# Nanobody variants against a Streptomyces Fic family toxin

The target is the toxin component of a Fic family toxin-antitoxin system from Streptomyces.

Target sequence: MELPQLLTVAETLPRDPQIDDLGILTAACDRAFAVALEREVYPTLRYKAAALLEQLARHDALEHSNLQFAWLAVCEFARLNGYRLDAEPKDARDLVVGIRAYEVDVRDAARAISSWWEPVG

Starting nanobody, numbered sequentially along the chain: QLQLVETGGGLVKPGGSLRLSCVVSGFAILIYTMAWVRQAPGKELEWVSSINSFDEDTYYEDSVKGRFTISTDNAKNTLYLQMSSLKPEDTAVYYCARATGSPNDYDYWGQGTQVTVSS

This is the structural model for those sequences.
């Protein structure tokens, strides 16, 4: 997932939140696909999804709707890679809120995402 | 099959109260922004209130602030509009709708429920 695709997700949000900090969006993409010492820092799609979700949930890139945005962005990330997140809505929200509250770290988020990770088709 | 069904409309005197309900099936209202939109006789559609349950944000059109309260029961997948201090100008068909990106863009609608405020 790249910055243009994140911007497209933001454009689907009702009440058209302004983007307060494009740097947060760019950082979320860069984190998810980070390479260090010639290795992917997050080696699976599910770990990349967790890294993306954590970054967007903890840092308010938008004027409003940041938690809804974070979840929709990770759903779009899965869709772009041929997957869907088969999560109960309450569990999805509890995950995002828990990440924002620093009660859930990236490893815990990856486990939750992995349990919902289903191929499309 | 997506379905939004409004209930709770009726005839009420000025100063009265009504609670509208919208039972939703086919998608989870917790994930999306939901809205109440109304249309008075001979007028265009008017946005009334929105709720983003994910972020716990609520929004109101200026003329209804302090009189109307939007809420959800996510376990029942139901949207509410508590209307108080009703005025004749609140007379309209009230629609439950799922909001999408652009202002006044809604991709799914209910059939509406009539609210009439009259002496």
């Amino acid at each position: 997932m790249e910055l243009p695709q994140l911007l497209t997700v933001a454009e689907t949000l009702p009440r058209d939140p302004q983007i307060d900090d494009l740097g947060i969006l760019t950082a979320a993409c860069d984190r998810a696909f980070a390479v260090a010492l010639e290795r992917e820092v997050y080696p699976t799609l599910r770990y990349k999804a967790a890294a993306l979700l954590e970054q967007l949930a903890r840092h308010d890139a938008l004027e409003h709707s940041n938690l809804q945005f974070a979840w929709l962005a990770v759903c779009e990330f899965a869709r772009l890679n041929g997957y869907r997140l088969d999560a109960e809505p309450k569990d999805a929200r509890d995950l995002v809120v828990g990440i924002r509250a620093y009660e859930v770290d990236v490893r815990d988020a990856a486990r939750a995402i992995s349990s919902w990770w289903e191929p499309v088709g | 099959q997506l379905q939004l069904v409004e209930t709770g409309g009726g005839l009420v005197k000025p100063g009265g109260s009504l609670r509208l309900s919208c039972v939703v099936s086919g998608f989870a209202i917790l994930i999306y922004t939901m809205a109440w939109v109304r249309q008075a006789p001979g007028k265009e559609l008017e946005w009334v209130s929105s709720i983003n349950s994910f972020d716990e944000d609520t929004y109101y059109e200026d003329s209804v602030k302090g009189r109307f309260t939007i809420s959800t029961d996510n376990a029942k997948n139901t949207l509410y509009l508590q209307m108080s201090s009703l005025k004749p100008e609140d007379t309209a068909v009230y629609y439950c709708a799922r909001a999408t990106g652009s202002p006044n863009d809604y991709d799914y609608w209910g059939q509406g429920t009539q609210v009439t405020v009259s002496s």

All structures and outcomes here are computed predictions about the interface, and none has been checked by experiment.

## 1. N52S and S53A

Swapping N52S and S53A together in CDR2 made the modelled interaction much weaker than that of the starting design, the first reference. Asn52 had hydrogen-bonded to target Ser65 and Gln68 and rested against Gln68, whereas the shorter serine only grazed Gln68. Ala53 kept the backbone hydrogen bond to target Arg93, so the visible loss lay at position 52.

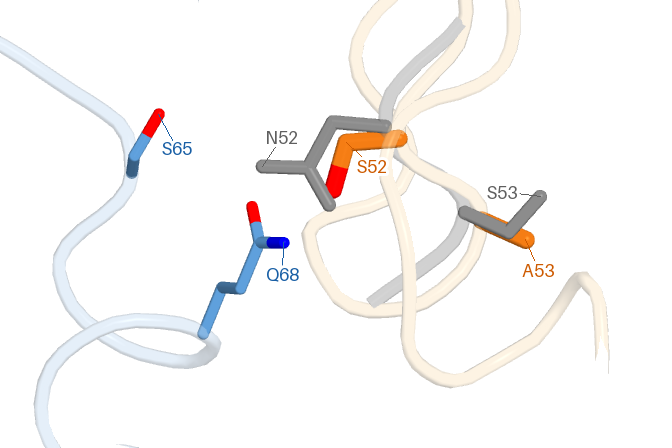
N52S and S53A beside target Ser65 and Gln68, with old side chains gray, new ones orange and target residues blue. Dashes in these pictures mark polar contacts in a single prediction; the text goes by what most predictions agree on, which may be fewer bonds.

## 2. N52S

On its own, N52S was also expected to reduce affinity sharply, and the variant could not be placed reliably on the target. This swap was therefore enough for a large loss. Serine probably lacks the reach to link target Ser65 and Gln68 as the asparagine amide did.

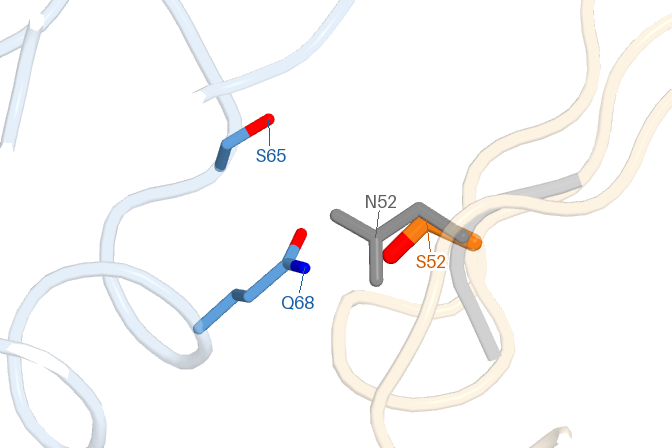
N52S beside target Ser65 and Gln68.

## 3. D57S and Y59L

With D57S and Y59L in CDR2, the modelled interaction became far weaker. Asp57 had only brushed target His64 and Ser65, while Tyr59 had lain against target Arg15. An aromatic ring suits arginine's flat, charged end, which leucine may match poorly. However, no dependable pose emerged, and neither swap was tested alone.

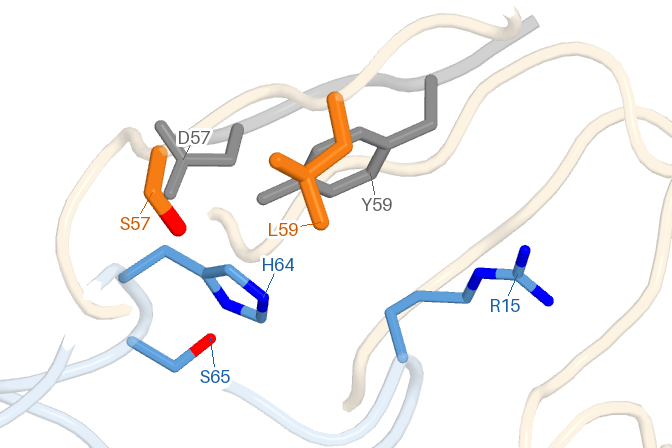
Y59L and D57S near target Arg15, His64 and Ser65.

## 4. D55Y

The CDR2 swap D55Y was expected to reduce affinity greatly. Asp55 had sat against target Ser65 and Leu67 and hydrogen-bonded to the backbone of Asn66, Leu67 and Gln68, where a helix begins. A small carboxylate suits the exposed NH groups at such a helix end. Tyrosine presumably could not fill that role, and the variant's placement was uncertain.

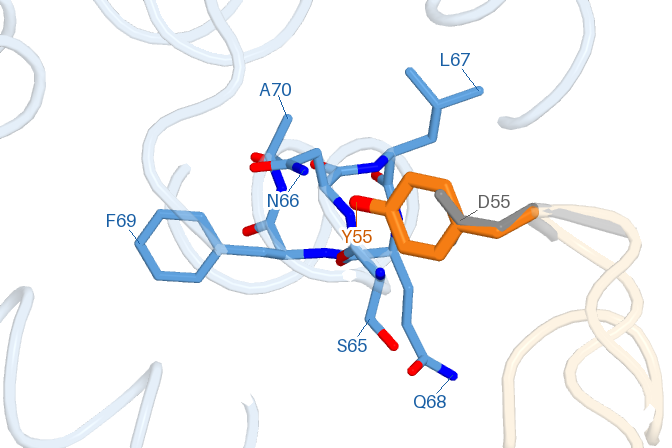
D55Y overlaid on the reference pose, beside target Ser65 through Ala70.

## 5. D55T

D55T likewise left the modelled interaction much weaker, with no trustworthy pose. Threonine is small and polar, so bulk alone seems not to explain the sensitivity here. Its neutral hydroxyl is probably a poor substitute for a carboxylate facing the target's helix backbone.

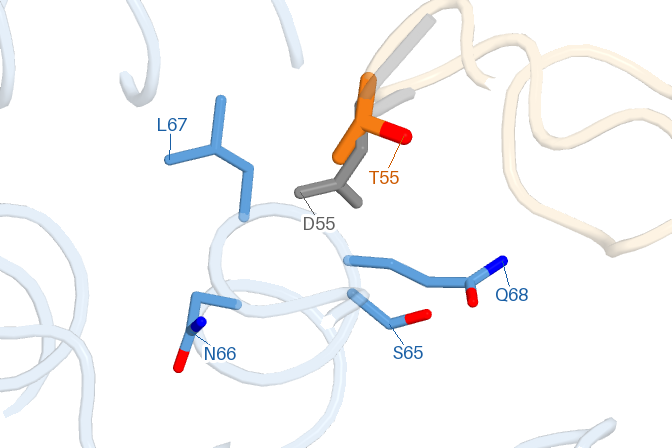
D55T overlaid on the reference pose, beside target Ser65 through Gln68.

## 6. S53H

A large drop in predicted affinity followed S53H in CDR2. Ser53 had bonded to target Arg93 through its backbone, which histidine could in principle also do. The ring may have crowded the loop, but the binding geometry was too uncertain to show this.

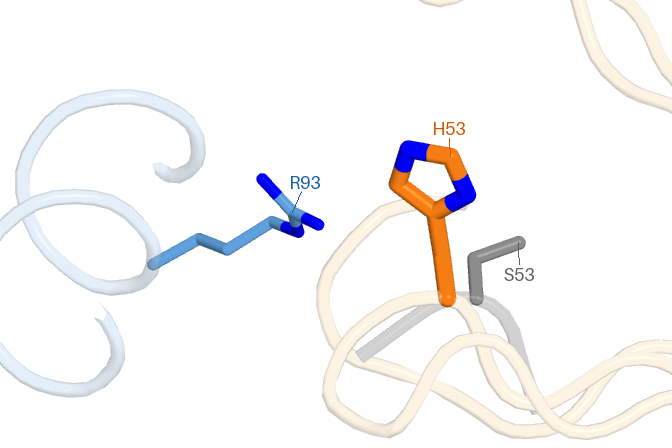
S53H near target Arg93.

## 7. F54S

The modelled interaction got far weaker with F54S in CDR2. Phe54 had nestled among target Leu67, Gln68, Trp71, Arg93 and Val96, with its backbone bonded to Arg93. The variant had no convincing pose, plausibly because serine would leave this largely nonpolar pocket unfilled.

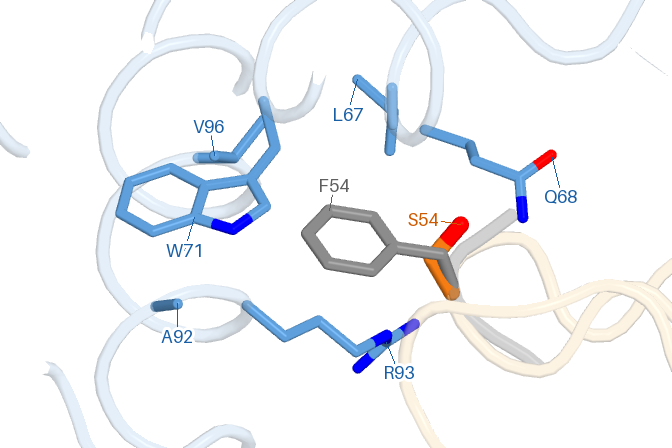
F54S overlaid on the reference pose, among target Leu67, Gln68, Trp71, Arg93 and Val96.

## 8. I31W and G101Y

Combining I31W in CDR1 with G101Y in CDR3 was expected to reduce affinity severely. Ile31 had touched target Pro89 and bonded through its backbone to Gln68, while Gly101 had shared a backbone-to-backbone hydrogen bond with target Thr12. Either large ring could have obstructed a close approach, but without a reliable pose the cause remained open.

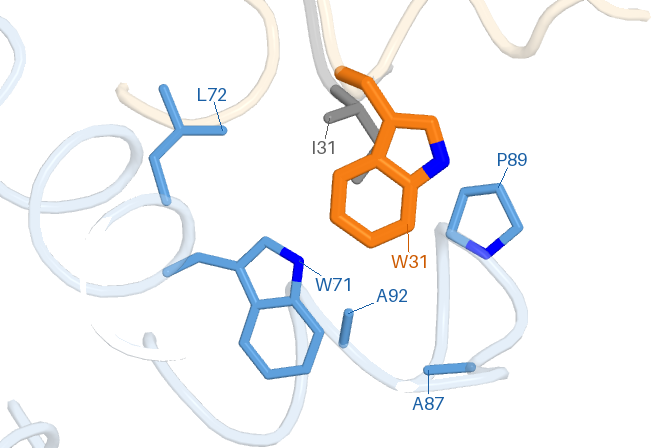
I31W near target Trp71, Leu72, Pro89 and Ala92.

## 9. G101N

G101N made the modelled interaction weaker. Asparagine leaned on target Thr12 but gave up glycine's backbone hydrogen bond to it, and a new contact between binder Leu30 and target Lys90 did not compensate. Glycine may allow a loop shape that brings the backbones together.

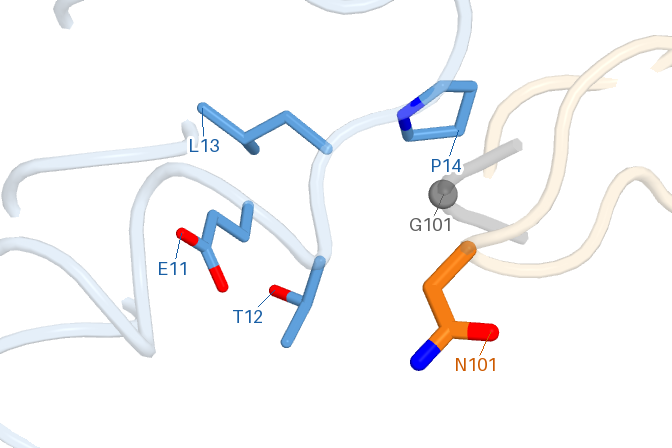
G101N beside target Glu11 through Pro14.

## 10. A28S

A28S in CDR1 was expected to enhance affinity, and this variant became the reference. Serine lay against target Pro89 as alanine had, while binder Leu30 gained contact with target Lys90. The hydroxyl formed no new bond to the target, so it may have acted by adjusting the loop. The Lys90 contact had also appeared with G101N and was no guarantee of a gain.

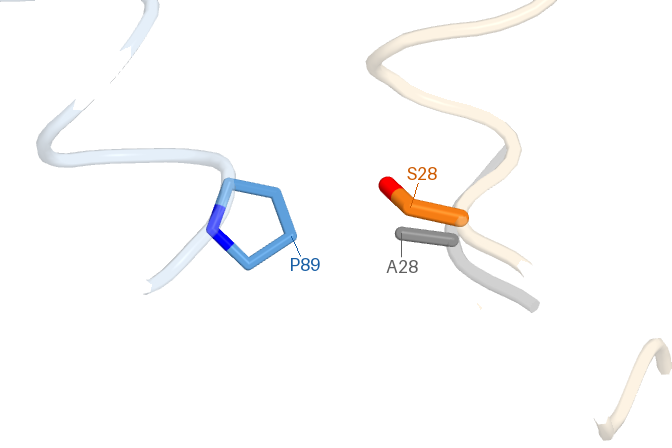
A28S beside target Pro89.

## 11. D55E

Against the new reference, D55E weakened the modelled interaction. Glutamate still bonded to the backbone of target Leu67 and Gln68 but missed Asn66. Binder Asn52 lost its bond to target Ser65 and its packing against Gln68, and framework Trp47 parted from target Arg15, although binder Thr100 gained a bond to the target's Thr12 backbone. The charge seemed suitable, but the extra length probably displaced neighbouring contacts.

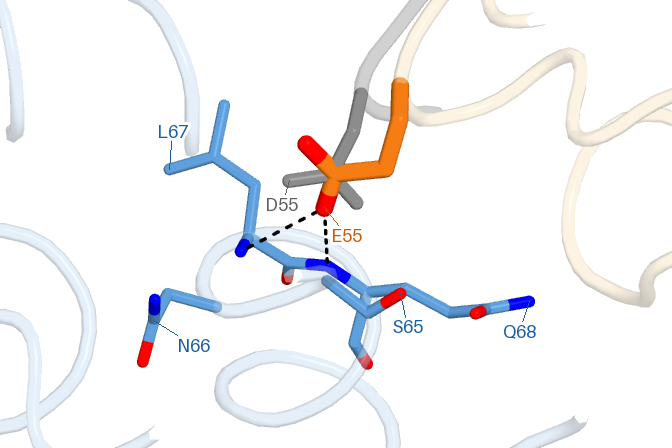
D55E beside target Ser65 through Gln68.

## 12. I31V

Predicted affinity fell steeply with I31V. In the reference, Ile31 reached target Trp71 as well as Pro89. Valine kept Pro89 and the backbone bond to target Gln68 but lost Trp71, suggesting that isoleucine's extra carbon completed a snug hydrophobic fit.

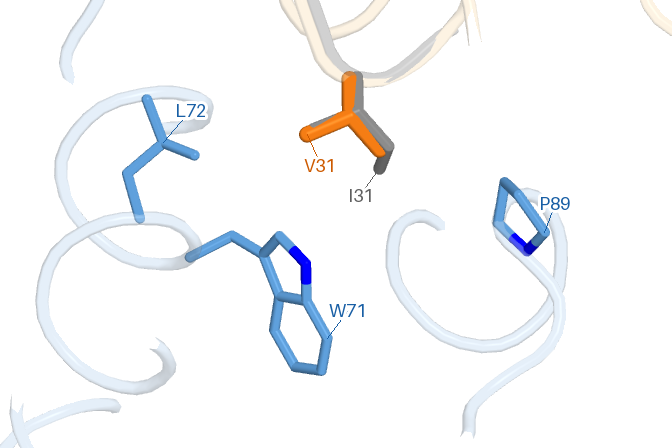
I31V near target Trp71, Leu72 and Pro89.

## 13. I31L and F54R

Together, I31L and F54R gave a much weaker modelled interaction and no credible binding geometry. Leucine changed the branching of the side chain that had met target Trp71 and Pro89, while arginine brought charge to the position that had filled the mostly nonpolar pocket. Either could have been costly, and their effects could not be separated.

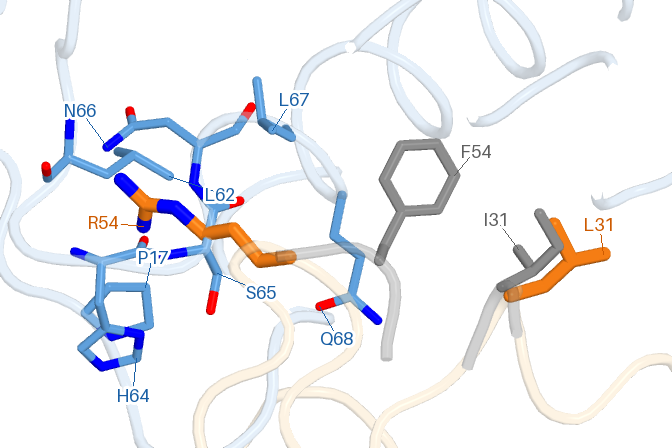
F54R and I31L overlaid on the reference pose, with target Pro17, Leu62 and His64 through Gln68.

## 14. F54Y

F54Y left predicted affinity essentially unchanged, and the reference kept Phe54. Tyrosine held on to target Leu67, Gln68 and Arg93 but no longer packed against Trp71 or Val96. Binder Thr33 and Asn52 also lost their hydrogen bonds to target Gln68. Retaining an aromatic ring may have been enough, though the contacts do not explain why these losses were tolerated.

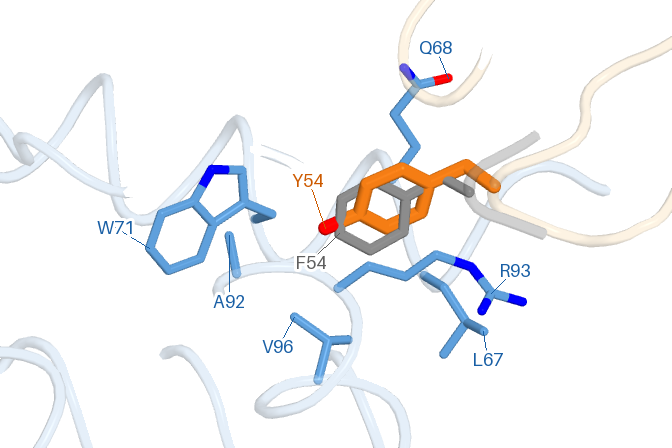
F54Y among target Leu67, Gln68, Trp71, Arg93 and Val96.

## 15. T100Y and S102G

The modelled interaction grew stronger with T100Y and S102G in CDR3, and both were carried into the reference. Thr100 had only skimmed target Thr12 and Pro14, whereas Tyr100 settled against Thr12. Ser102 had made no lasting contact, but Gly102 lightly touched target Glu11 through Pro14, and binder Pro103 gained contact with target Asp16. The ring may have added surface while glycine let the loop approach, but neither swap can be credited alone.

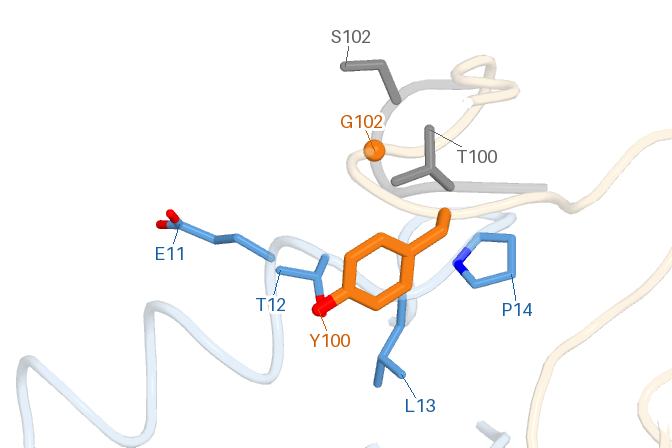
T100Y and S102G beside target Glu11 through Pro14.

## 16. S28A and G102D

Pairing S28A with G102D was expected to reduce affinity heavily. Ala28 still met target Pro89, but Asp102 found no stable partner. Binder Leu30, Tyr32 and Pro103 lost their respective contacts with target Lys90, Leu72 and Asp16. Aspartate may be unwelcome near the target's acidic Glu11 and Asp16, although undoing the favorable A28S swap could also have contributed.

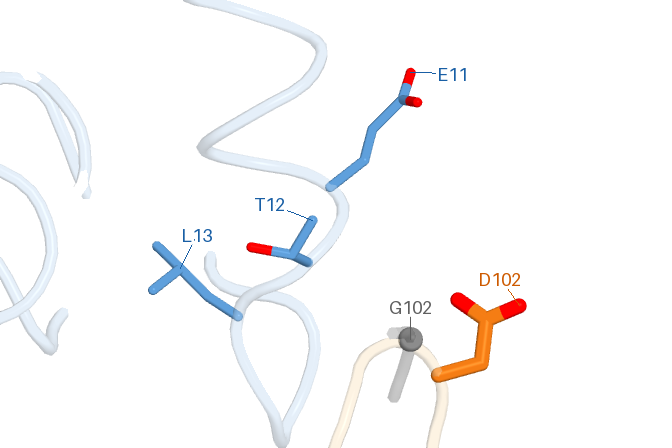
G102D near target Glu11, Thr12 and Leu13.

## 17. D55Y and Y100Q

With D55Y and Y100Q, the modelled interaction was far weaker and the pose unresolved. The variant removed both the carboxylate at the target's helix end and the ring against target Thr12. D55Y had already caused a large loss alone, so little could be learned about Gln100.

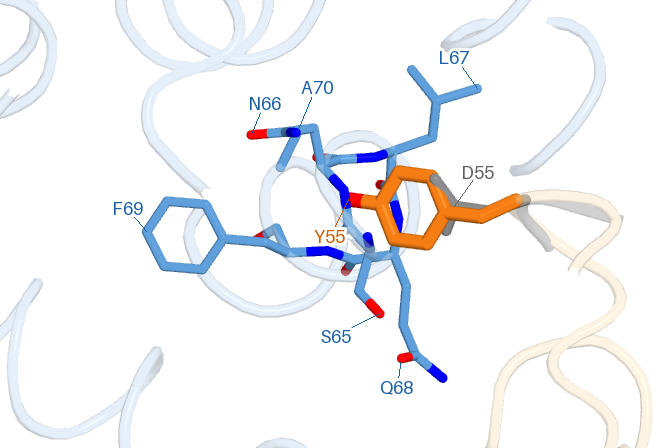
D55Y overlaid on the reference pose, next to target Ser65 through Ala70.

## 18. D55V

D55V was expected to reduce affinity drastically, and it too yielded no reliable placement. Valine's side chain cannot accept hydrogen bonds from the backbone of target Asn66, Leu67 and Gln68. Of the replacements tried here, only glutamate preserved a defined pose, pointing to a need for the carboxylate.

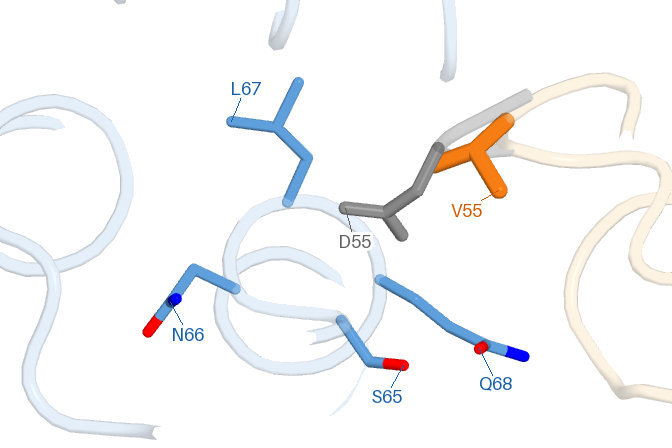
D55V overlaid on the reference pose, beside target Ser65 through Gln68.

## 19. I29V

I29V in CDR1 strengthened the modelled interaction and was kept. Neither isoleucine nor valine had a persistent contact with the target, so the contacts do not explain the gain. An indirect effect on the loop carrying binder Leu30 and Ile31 is possible.

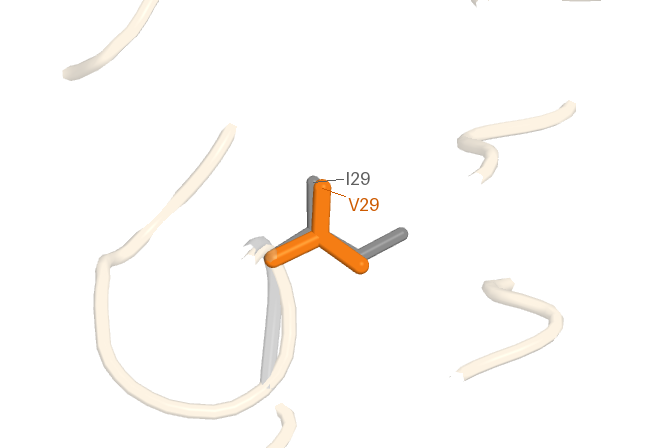
I29V, with no target residue close enough to be drawn.

## The best design and what the predictions favor

The best design combined A28S, I29V, T100Y and S102G. Its interface was predicted with confidence, and its modelled interaction was far stronger than that of the start.

Final sequence: QLQLVETGGGLVKPGGSLRLSCVVSGFSVLIYTMAWVRQAPGKELEWVSSINSFDEDTYYEDSVKGRFTISTDNAKNTLYLQMSSLKPEDTAVYYCARAYGGPNDYDYWGQGTQVTVSS

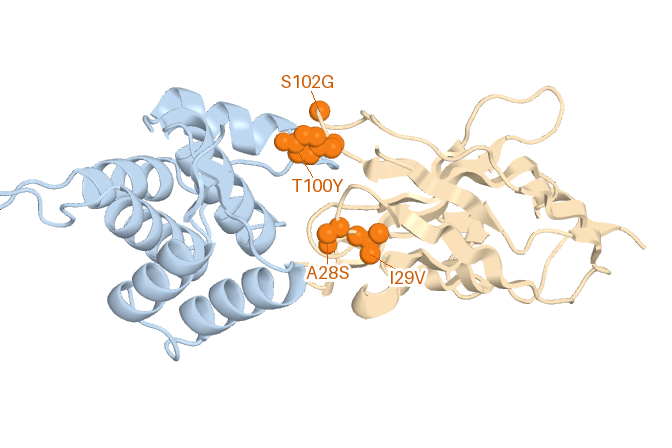
The final complex, with the target pale blue, the binder pale orange and side chains that differ from the start as orange spheres.

In CDR2, the predictions favored Asp55 against the backbone of target Asn66 through Gln68, Asn52 linking target Ser65 and Gln68, and an aromatic ring, Phe or Tyr, at position 54 beside target Leu67 and Arg93. The best design also retained Tyr59 and framework Trp47 against target Arg15, and a salt bridge from Glu56 to target Arg93, although Trp47 and Glu56 were never varied.

In CDR1, they favored Ile31 against target Trp71 and Pro89, along with Ser28 and Val29. In CDR3, they favored Gly101 for its backbone bond to target Thr12, flanked by Tyr100 and Gly102 as a pair.

The predictions argued against shortening binder Asn52 or Ile31, putting histidine at 53, removing the ring at 54, lengthening or neutralizing Asp55, and adding a side chain at 101. Aspartate at 102, serine at 57 and leucine at 59 also merit caution, though each was seen only alongside another swap.